The target was a YolD-like family protein from Bacillus.

Target sequence: MLPEHVARLNPIIDEQQAEEFEAAIAYAMSVNKPLIFSIYESGVVNQLKGFTQYINYEKKMLHIKELSDDIHFVLLDDIVGVSYD

Starting nanobody (both chains numbered sequentially): QVQLVESGGGLVQAGGSLRLSCGASGTIISDNLMGWYRQASGKQRELVASILFLGGAVYADSVKGRFTISRDNAKNTVYLQMNSLKPEDTAVYYCKAKVYEGGDTVDYWGQGTQVTVSS

In silico complex, binder last:
Amino acid sequence: MLPEHVARLNPIIDEQQAEEFEAAIAYAMSVNKPLIFSIYESGVVNQLKGFTQYINYEKKMLHIKELSDDIHFVLLDDIVGVSYD
Amino acid sequence: QVQLVESGGGLVQAGGSLRLSCGASGTIISDNLMGWYRQASGKQRELVASILFLGGAVYADSVKGRFTISRDNAKNTVYLQMNSLKPEDTAVYYCKAKVYEGGDTVDYWGQGTQVTVSS
């Protein structure tokens, strides 16, 4: 368990990882498949399964729809993993 | 209403080139994930290429290095440049727009354009 004072020290993903994540997101959107996102928030990594609806590059934010139809707004900088279901 | 119209298909000899165009109306292509798909006779429709919102691209392994997706935002048109064509590329090619509306997405398809590659 990470201390709260390090909660905003996100793991820095390198440029190659960022490109790999974007490619996986674009592919999943193109074939209408969900992704499993690993999201770092407040010192904890949580998983979110959902369909990427939109990428707001100005705000660096994804709009992700869960199977329950709930919409999550997730900062790109908080994503530390992307995998297929 | 969103409409996509493909053009540029035809008959071409192996090793040749074609450029497909997808003109869009009722939506702005730079706001959407745009892609090209193909369906050969008796097969399922498959992704060929998608263009990312910032202009990067994703390609099927079978077309990497031979096909290039691009767009002209001023003309609201997406292109597929197909080089070094093979008989295996023979298919109906479809343009798709994934449009984000009202918190959800809707897929819009064109009518398709036939590409036939002869030996």
């Amino acid at each position: 368990m990470l201390p709260e004072h390090v909660a905003r020290l996100n793991p820095i993903i390198d440029e190659q990882q960022a490109e790999e994540f974007e490619a996986a997101i674009a592919y999943a959107m193109s074939v209408n498949k969900p992704l499993i996102f690993s999201i770092y928030e407040s010192g904890v990594v949580n998983q979110l399964k959902g369909f990427t609806q939109y990428i707001n590059y100005e705000k660096k934010m994804l709009h992700i729809k869960e199977l329950s139809d709930d919409i999550h707004f997730v900062l790109l900088d908080d994503i530390v993993g992307v995998s297929y279901d | 209403q969103v409409q996509l119209v493909e053009s540029g298909g035809g008959l071409v000899q192996a090793g040749g080139s074609l450029r497909l165009s997808c003109g869009a109306s009722g939506t702005i292509i730079s706001d959407n994930l745009m892609g090209w798909y193909r369906q050969a006779s008796g097969k399922q429709r498959e992704l060929v290429a998608s263009i990312l919102f910032l202009g990067g691209a994703v390609y099927a392994d079978s077309v990497k290095g031979r096909f290039t997706i691009s767009r002209d935002n001023a003309k609201n048109t997406v292109y597929l440049q197909m080089n070094s064509l093979k008989p295996e590329d023979t298919a109906v090619y479809y343009c798709k727009a994934k449009v984000y509306e009202g918190g959800d997405t809707v897929d819009y398809w064109g009518q398709g354009t036939q590409v036939t590659v002869s030996s």

Every structure and binding outcome here was computed, not measured by experiment.

The first mutant gave the binder tyrosine in place of Leu52, aspartate in place of Tyr100 and asparagine in place of Asp104. On the target, Leu52 had touched Ala26, Tyr100 had covered Gln53, Tyr54 and His63, and Asp104 had formed a salt bridge with Lys65. Per the model, the combination probably impaired recognition severely. No reliable pose emerged, and no single replacement could be blamed.

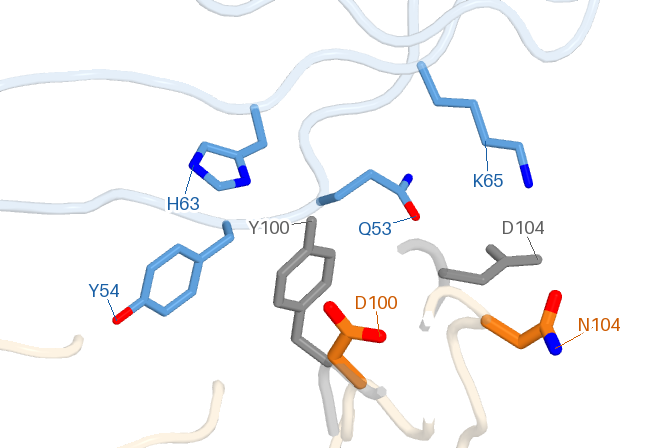
Binder Asp100 and Asn104 overlaid on the earlier pose near target Gln53, Tyr54, His63 and Lys65, with old side chains gray, new ones orange and target residues blue. Only one of the repeated predictions is pictured each time, with dashes for its possible hydrogen bonds; some don't hold up in repeat predictions, and the text doesn't count them.

Next came valine in place of binder Ile29, which had no steady target contact, and asparagine in place of Asp31, which grazed target Tyr54. Compared with the running best, the pair produced roughly equivalent predicted binding and was not kept. Contacts were unchanged, as might be expected of conservative replacements at the margin of an interface.

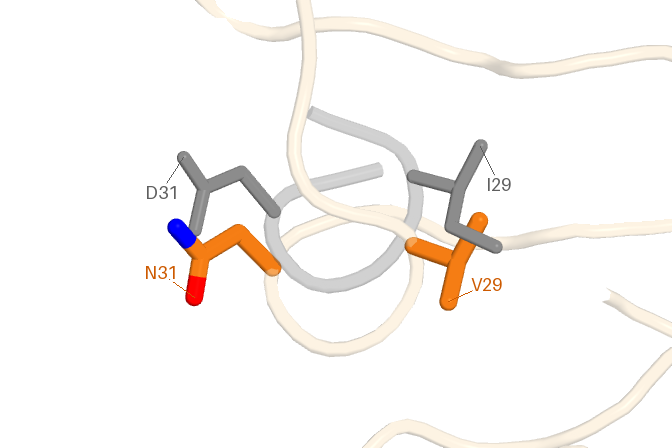
Binder Val29 and Asn31, with no target residue near enough to draw.

Arginine in place of binder Ser50 removed a hydroxyl from a residue hydrogen-bonded to target Ser30. The prediction marked it as strongly affinity-reducing. The binder could not be placed with confidence, perhaps because a long, charged side chain did not fit where serine had sat.

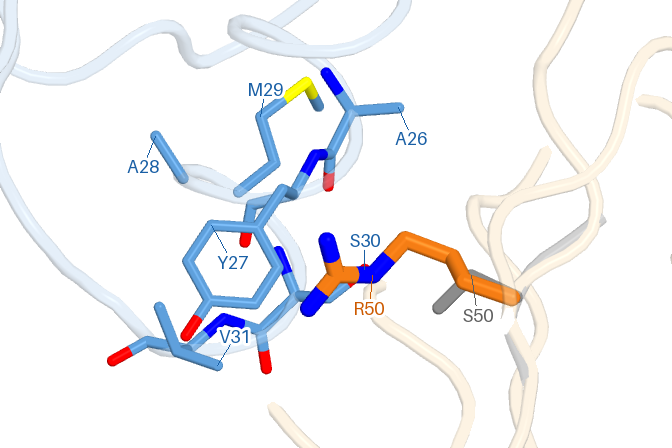
Binder Arg50 overlaid on the earlier pose beside target Ala26 through Val31.

Glutamine in place of Leu33 altered a CDR1 residue that rested against target Met29 and Ser30. Against the running best, it likely lost heavily on modelled binding. No dependable pose resulted; a polar amide may have been a poor substitute for leucine's nonpolar surface against this helix.

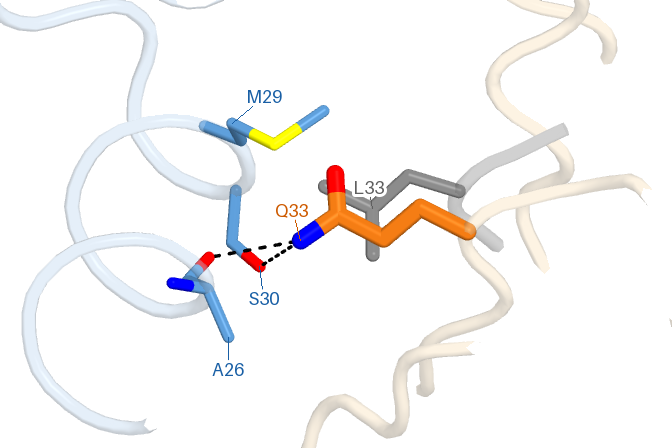
Binder Gln33 with target Ala26, Met29 and Ser30.

In CDR2, arginine in place of Leu54 changed a residue lying against target Tyr57. Predicted binding rose, and this mutant became the running best. Arg54 also lay against Tyr57. Arginine can pair favorably with an aromatic ring, but the contacts alone did not explain the gain.

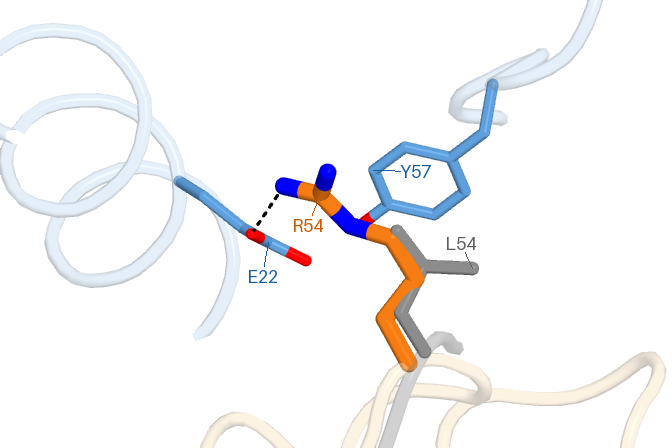
Binder Arg54 with target Glu22 and Tyr57.

In CDR3, arginine in place of Tyr100 removed the side chain that covered target Gln53, Tyr54 and His63 and hydrogen-bonded to that histidine. Per the model, this probably impaired recognition. Arg100 kept only the Tyr54 contact, suggesting that a flexible chain covered this patch less well than a flat ring.

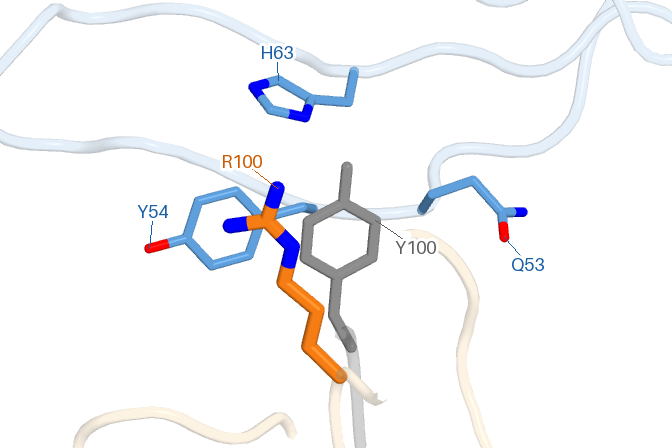
Binder Arg100 with target Gln53, Tyr54 and His63.

Another mutant combined glutamate in place of binder Asp31, aspartate in place of Ser50 and lysine in place of Tyr100. Asp31 had no steady partner, Ser50 bonded to target Ser30, and Tyr100 covered the patch around target Tyr54. Compared with the running best, these produced far looser predicted binding. Without a trustworthy pose the cause stayed uncertain, though two contact sites had been disturbed together.

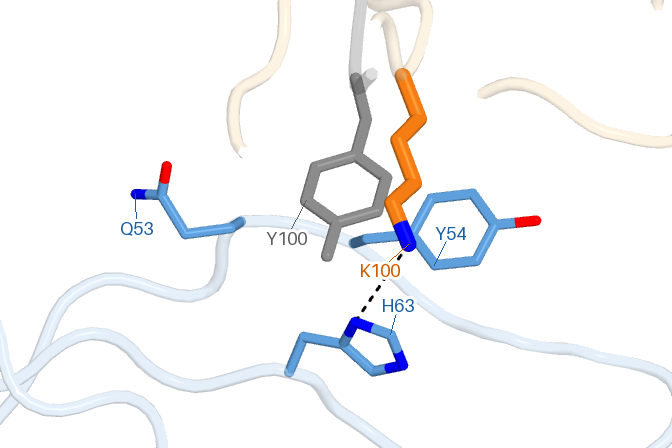
Binder Lys100 with target Gln53, Tyr54 and His63.

The binder then received isoleucine in place of Val58, glutamate in place of Tyr100 and phenylalanine in place of Gly103. On the target, Val58 had touched Ala23 and Tyr27, Tyr100 had occupied its usual patch, and Gly103 had skimmed Gln53, Lys65 and Ile71. The computed verdict was strongly affinity-reducing. No convincing complex formed; losing the ring at position 100 was one possible contributor.

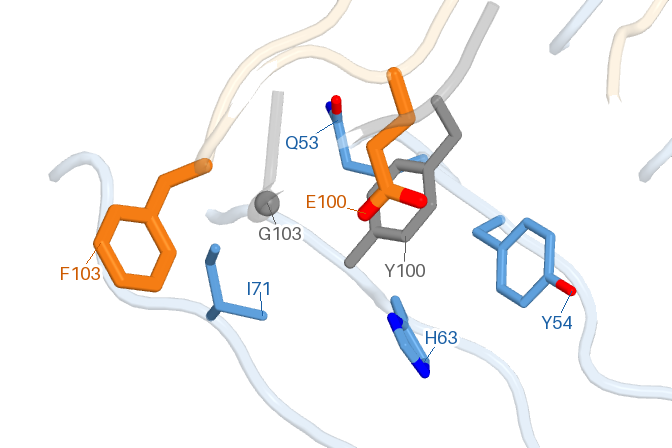
Binder Glu100 and Phe103 with target Gln53, Tyr54, His63 and Ile71.

Arginine in place of the binder's own Ser30, which lacked a steady contact, came with leucine in place of Arg54 and asparagine in place of Tyr100. The latter two residues had met target Tyr57 and the Tyr54 patch, respectively. Against the running best, the mutant likely lost by a wide margin on predicted binding. Its pose was unresolved, and both undoing the earlier gain and removing the ring may have mattered.

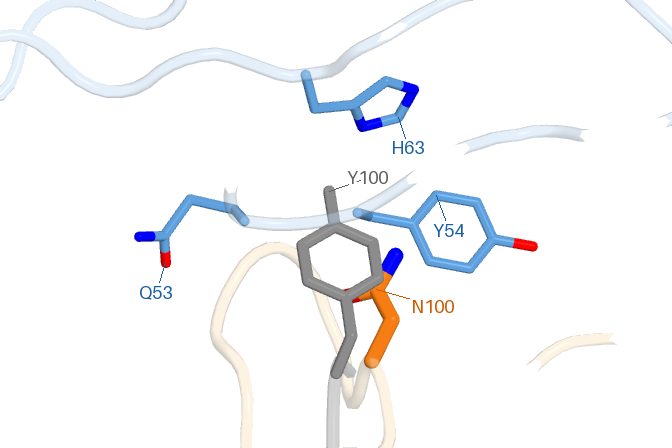
Binder Asn100 with target Gln53, Tyr54 and His63.

Histidine in place of binder Leu33 revisited the contact with target Met29 and Ser30. Modelled binding dropped. Yet His33 kept both neighbors, reached target Ala26, and hydrogen-bonded to Ser30 and the Ala26 backbone. The added contacts did not explain the loss, although burying a polar ring may have cost more than the bonds repaid.

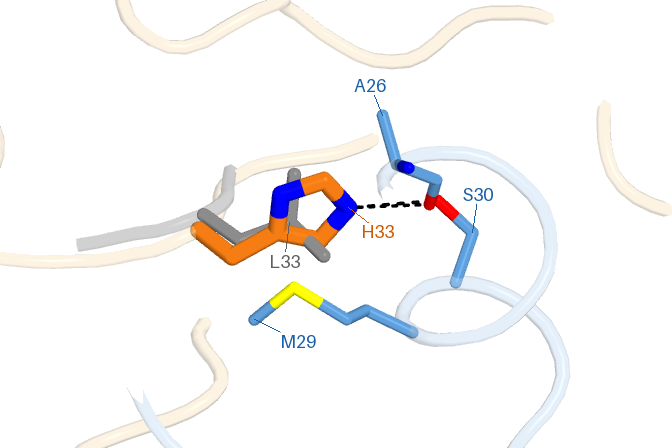
Binder His33 with target Ala26, Met29 and Ser30.

Aspartate in place of binder Ser50, the hydrogen-bond partner of target Ser30, was then tried alone. Per the model, it probably impaired recognition greatly. Asp50 still made the bond, so the likelier problem was a charge held against an uncharged stretch of helix, which would also fit the arginine result.

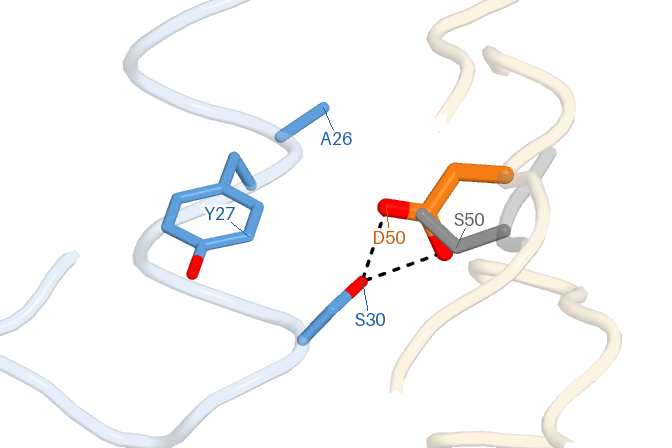
Binder Asp50 with target Ala26, Tyr27 and Ser30.

The next mutant carried isoleucine in place of binder Leu33, beside target Met29 and Ser30, and arginine in place of Gly103, which brushed target Gln53, Lys65 and Ile71. Compared with the running best, the pair produced looser computed binding. Ile33 touched only Met29. Arg103 gained a salt bridge with target Asp69 and leaned on Ile71, but sat near the like-charged Lys65, while binder Tyr100 lost its packing against target His63. Repulsion or poorer packing could have been responsible.

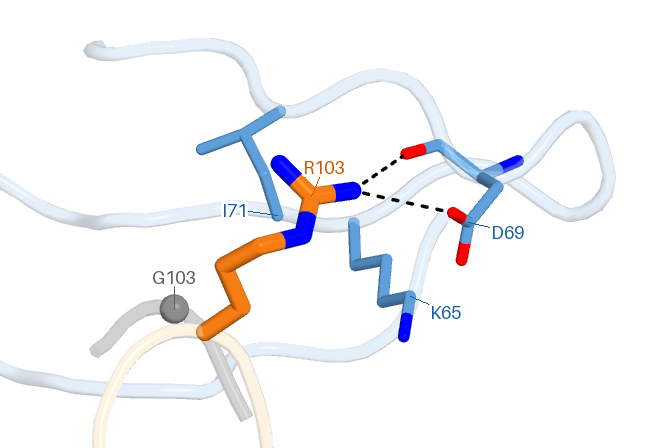
Binder Arg103 with target Lys65, Asp69 and Ile71.

Serine in place of Thr105 trimmed a methyl group from a CDR3 residue touching target Gln53. The prediction classed it as affinity-enhancing, and it joined Arg54 in the running best. Ser105 kept the contact and hydrogen-bonded to Gln53 through both side chain and backbone, possibly because the unbranched residue settled more easily into bonding geometry.

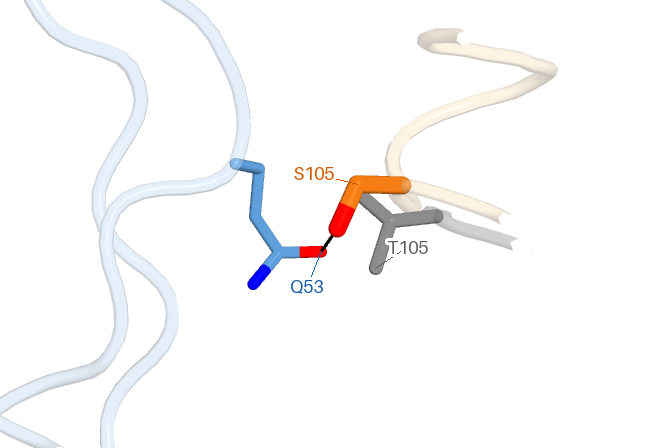
Binder Ser105 with target Gln53.

The binder next took glycine in place of Phe53, arginine in place of Tyr100 and glutamine in place of Asp104. On the target, the old residues had engaged Tyr57, the Tyr54 patch and Lys65, respectively. Against the running best, the trio likely won on predicted binding, and all three were carried forward. The Gly53 backbone hydrogen-bonded to Tyr57, Arg100 touched only Tyr54, and Gln104 traded the Lys65 salt bridge for a hydrogen bond. Since Arg100 alone had been unfavorable, the other replacements presumably outweighed or altered its effect.

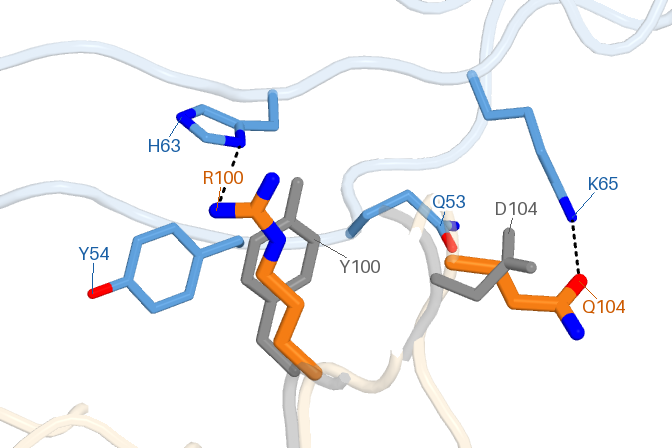
Binder Arg100 and Gln104 with target Gln53, Tyr54, His63 and Lys65.

CDR3 then received phenylalanine in place of Lys98 and tryptophan in place of Arg100. Lys98 had lain against target Met29, hydrogen-bonding to its backbone and to target Asn32, while Arg100 had touched target Tyr54. Expected binding rose, and both entered the running best. Phe98 rested on target Met29 and Ser30, and Trp100 spread across target Gln53, Tyr54, His63 and Ile71. Broader aromatic packing plausibly made up for lost hydrogen bonds, including those of binder Lys96 and Gln104, though neither replacement was tested alone.

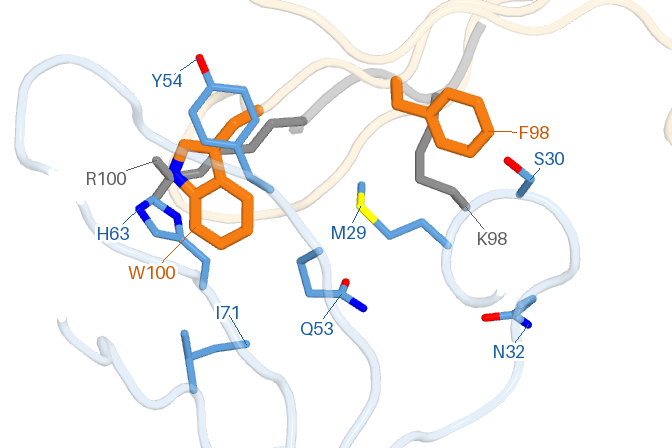
Binder Phe98 and Trp100 with target Met29, Ser30, Asn32, Gln53, Tyr54, His63 and Ile71.

Tyrosine in place of binder Leu33 enlarged a residue that by then touched only target Met29. Per the model, it probably impaired recognition severely. Tyr33 added packing and a hydrogen bond with target Ser30, but binder Leu47 lost target Val31, and target Tyr57 lost its contact with binder Asp31 and its bond to the Arg54 backbone. The bulky ring may have shifted the wider interface.

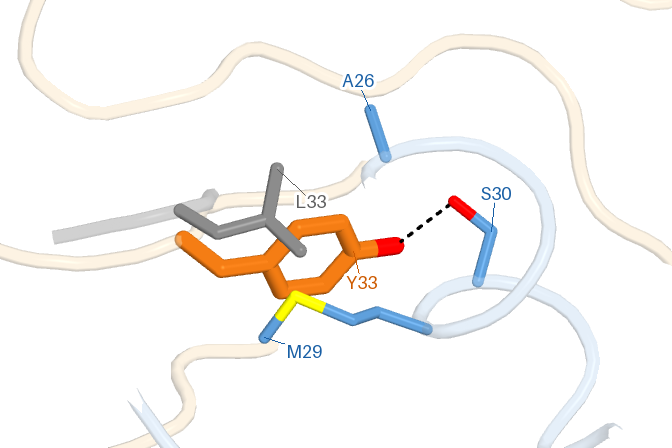
Binder Tyr33 with target Ala26, Met29 and Ser30.

The best design overall carried Gly53, Arg54, Phe98, Trp100, Gln104 and Ser105. It had a confidently modelled interface and was predicted to bind far better than the start.

Final sequence: QVQLVESGGGLVQAGGSLRLSCGASGTIISDNLMGWYRQASGKQRELVASILGRGGAVYADSVKGRFTISRDNAKNTVYLQMNSLKPEDTAVYYCKAFVWEGGQSVDYWGQGTQVTVSS

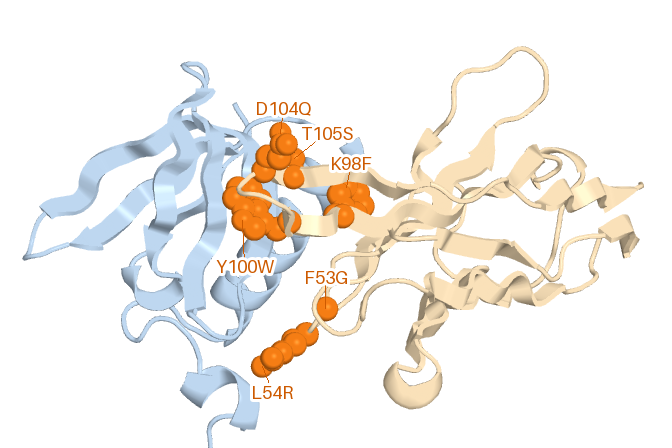
The final complex, with the target pale blue, the binder pale orange and side chains differing from the start as orange spheres.

The predictions favored a binder that met the target helix from Glu22 to Val31 with nonpolar side chains (Leu33, Leu47, Leu52, Val58 and Phe98), while binder Tyr37 and Ser50 hydrogen-bonded to target Ser30. Over the target strands, they favored a broad aromatic at binder position 100 and a small hydrogen-bonding serine at 105. Beside target Tyr57, they preferred arginine to leucine at binder position 54. Support for Gly53, Phe98, Trp100 and Gln104 came only from combinations.

The changes to avoid in the binder were a charge of either sign at position 50, polar or bulkier substitutes for Leu33, and an uncompensated loss of the ring at 100. Extra hydrogen bonds alone did not ensure better predicted binding.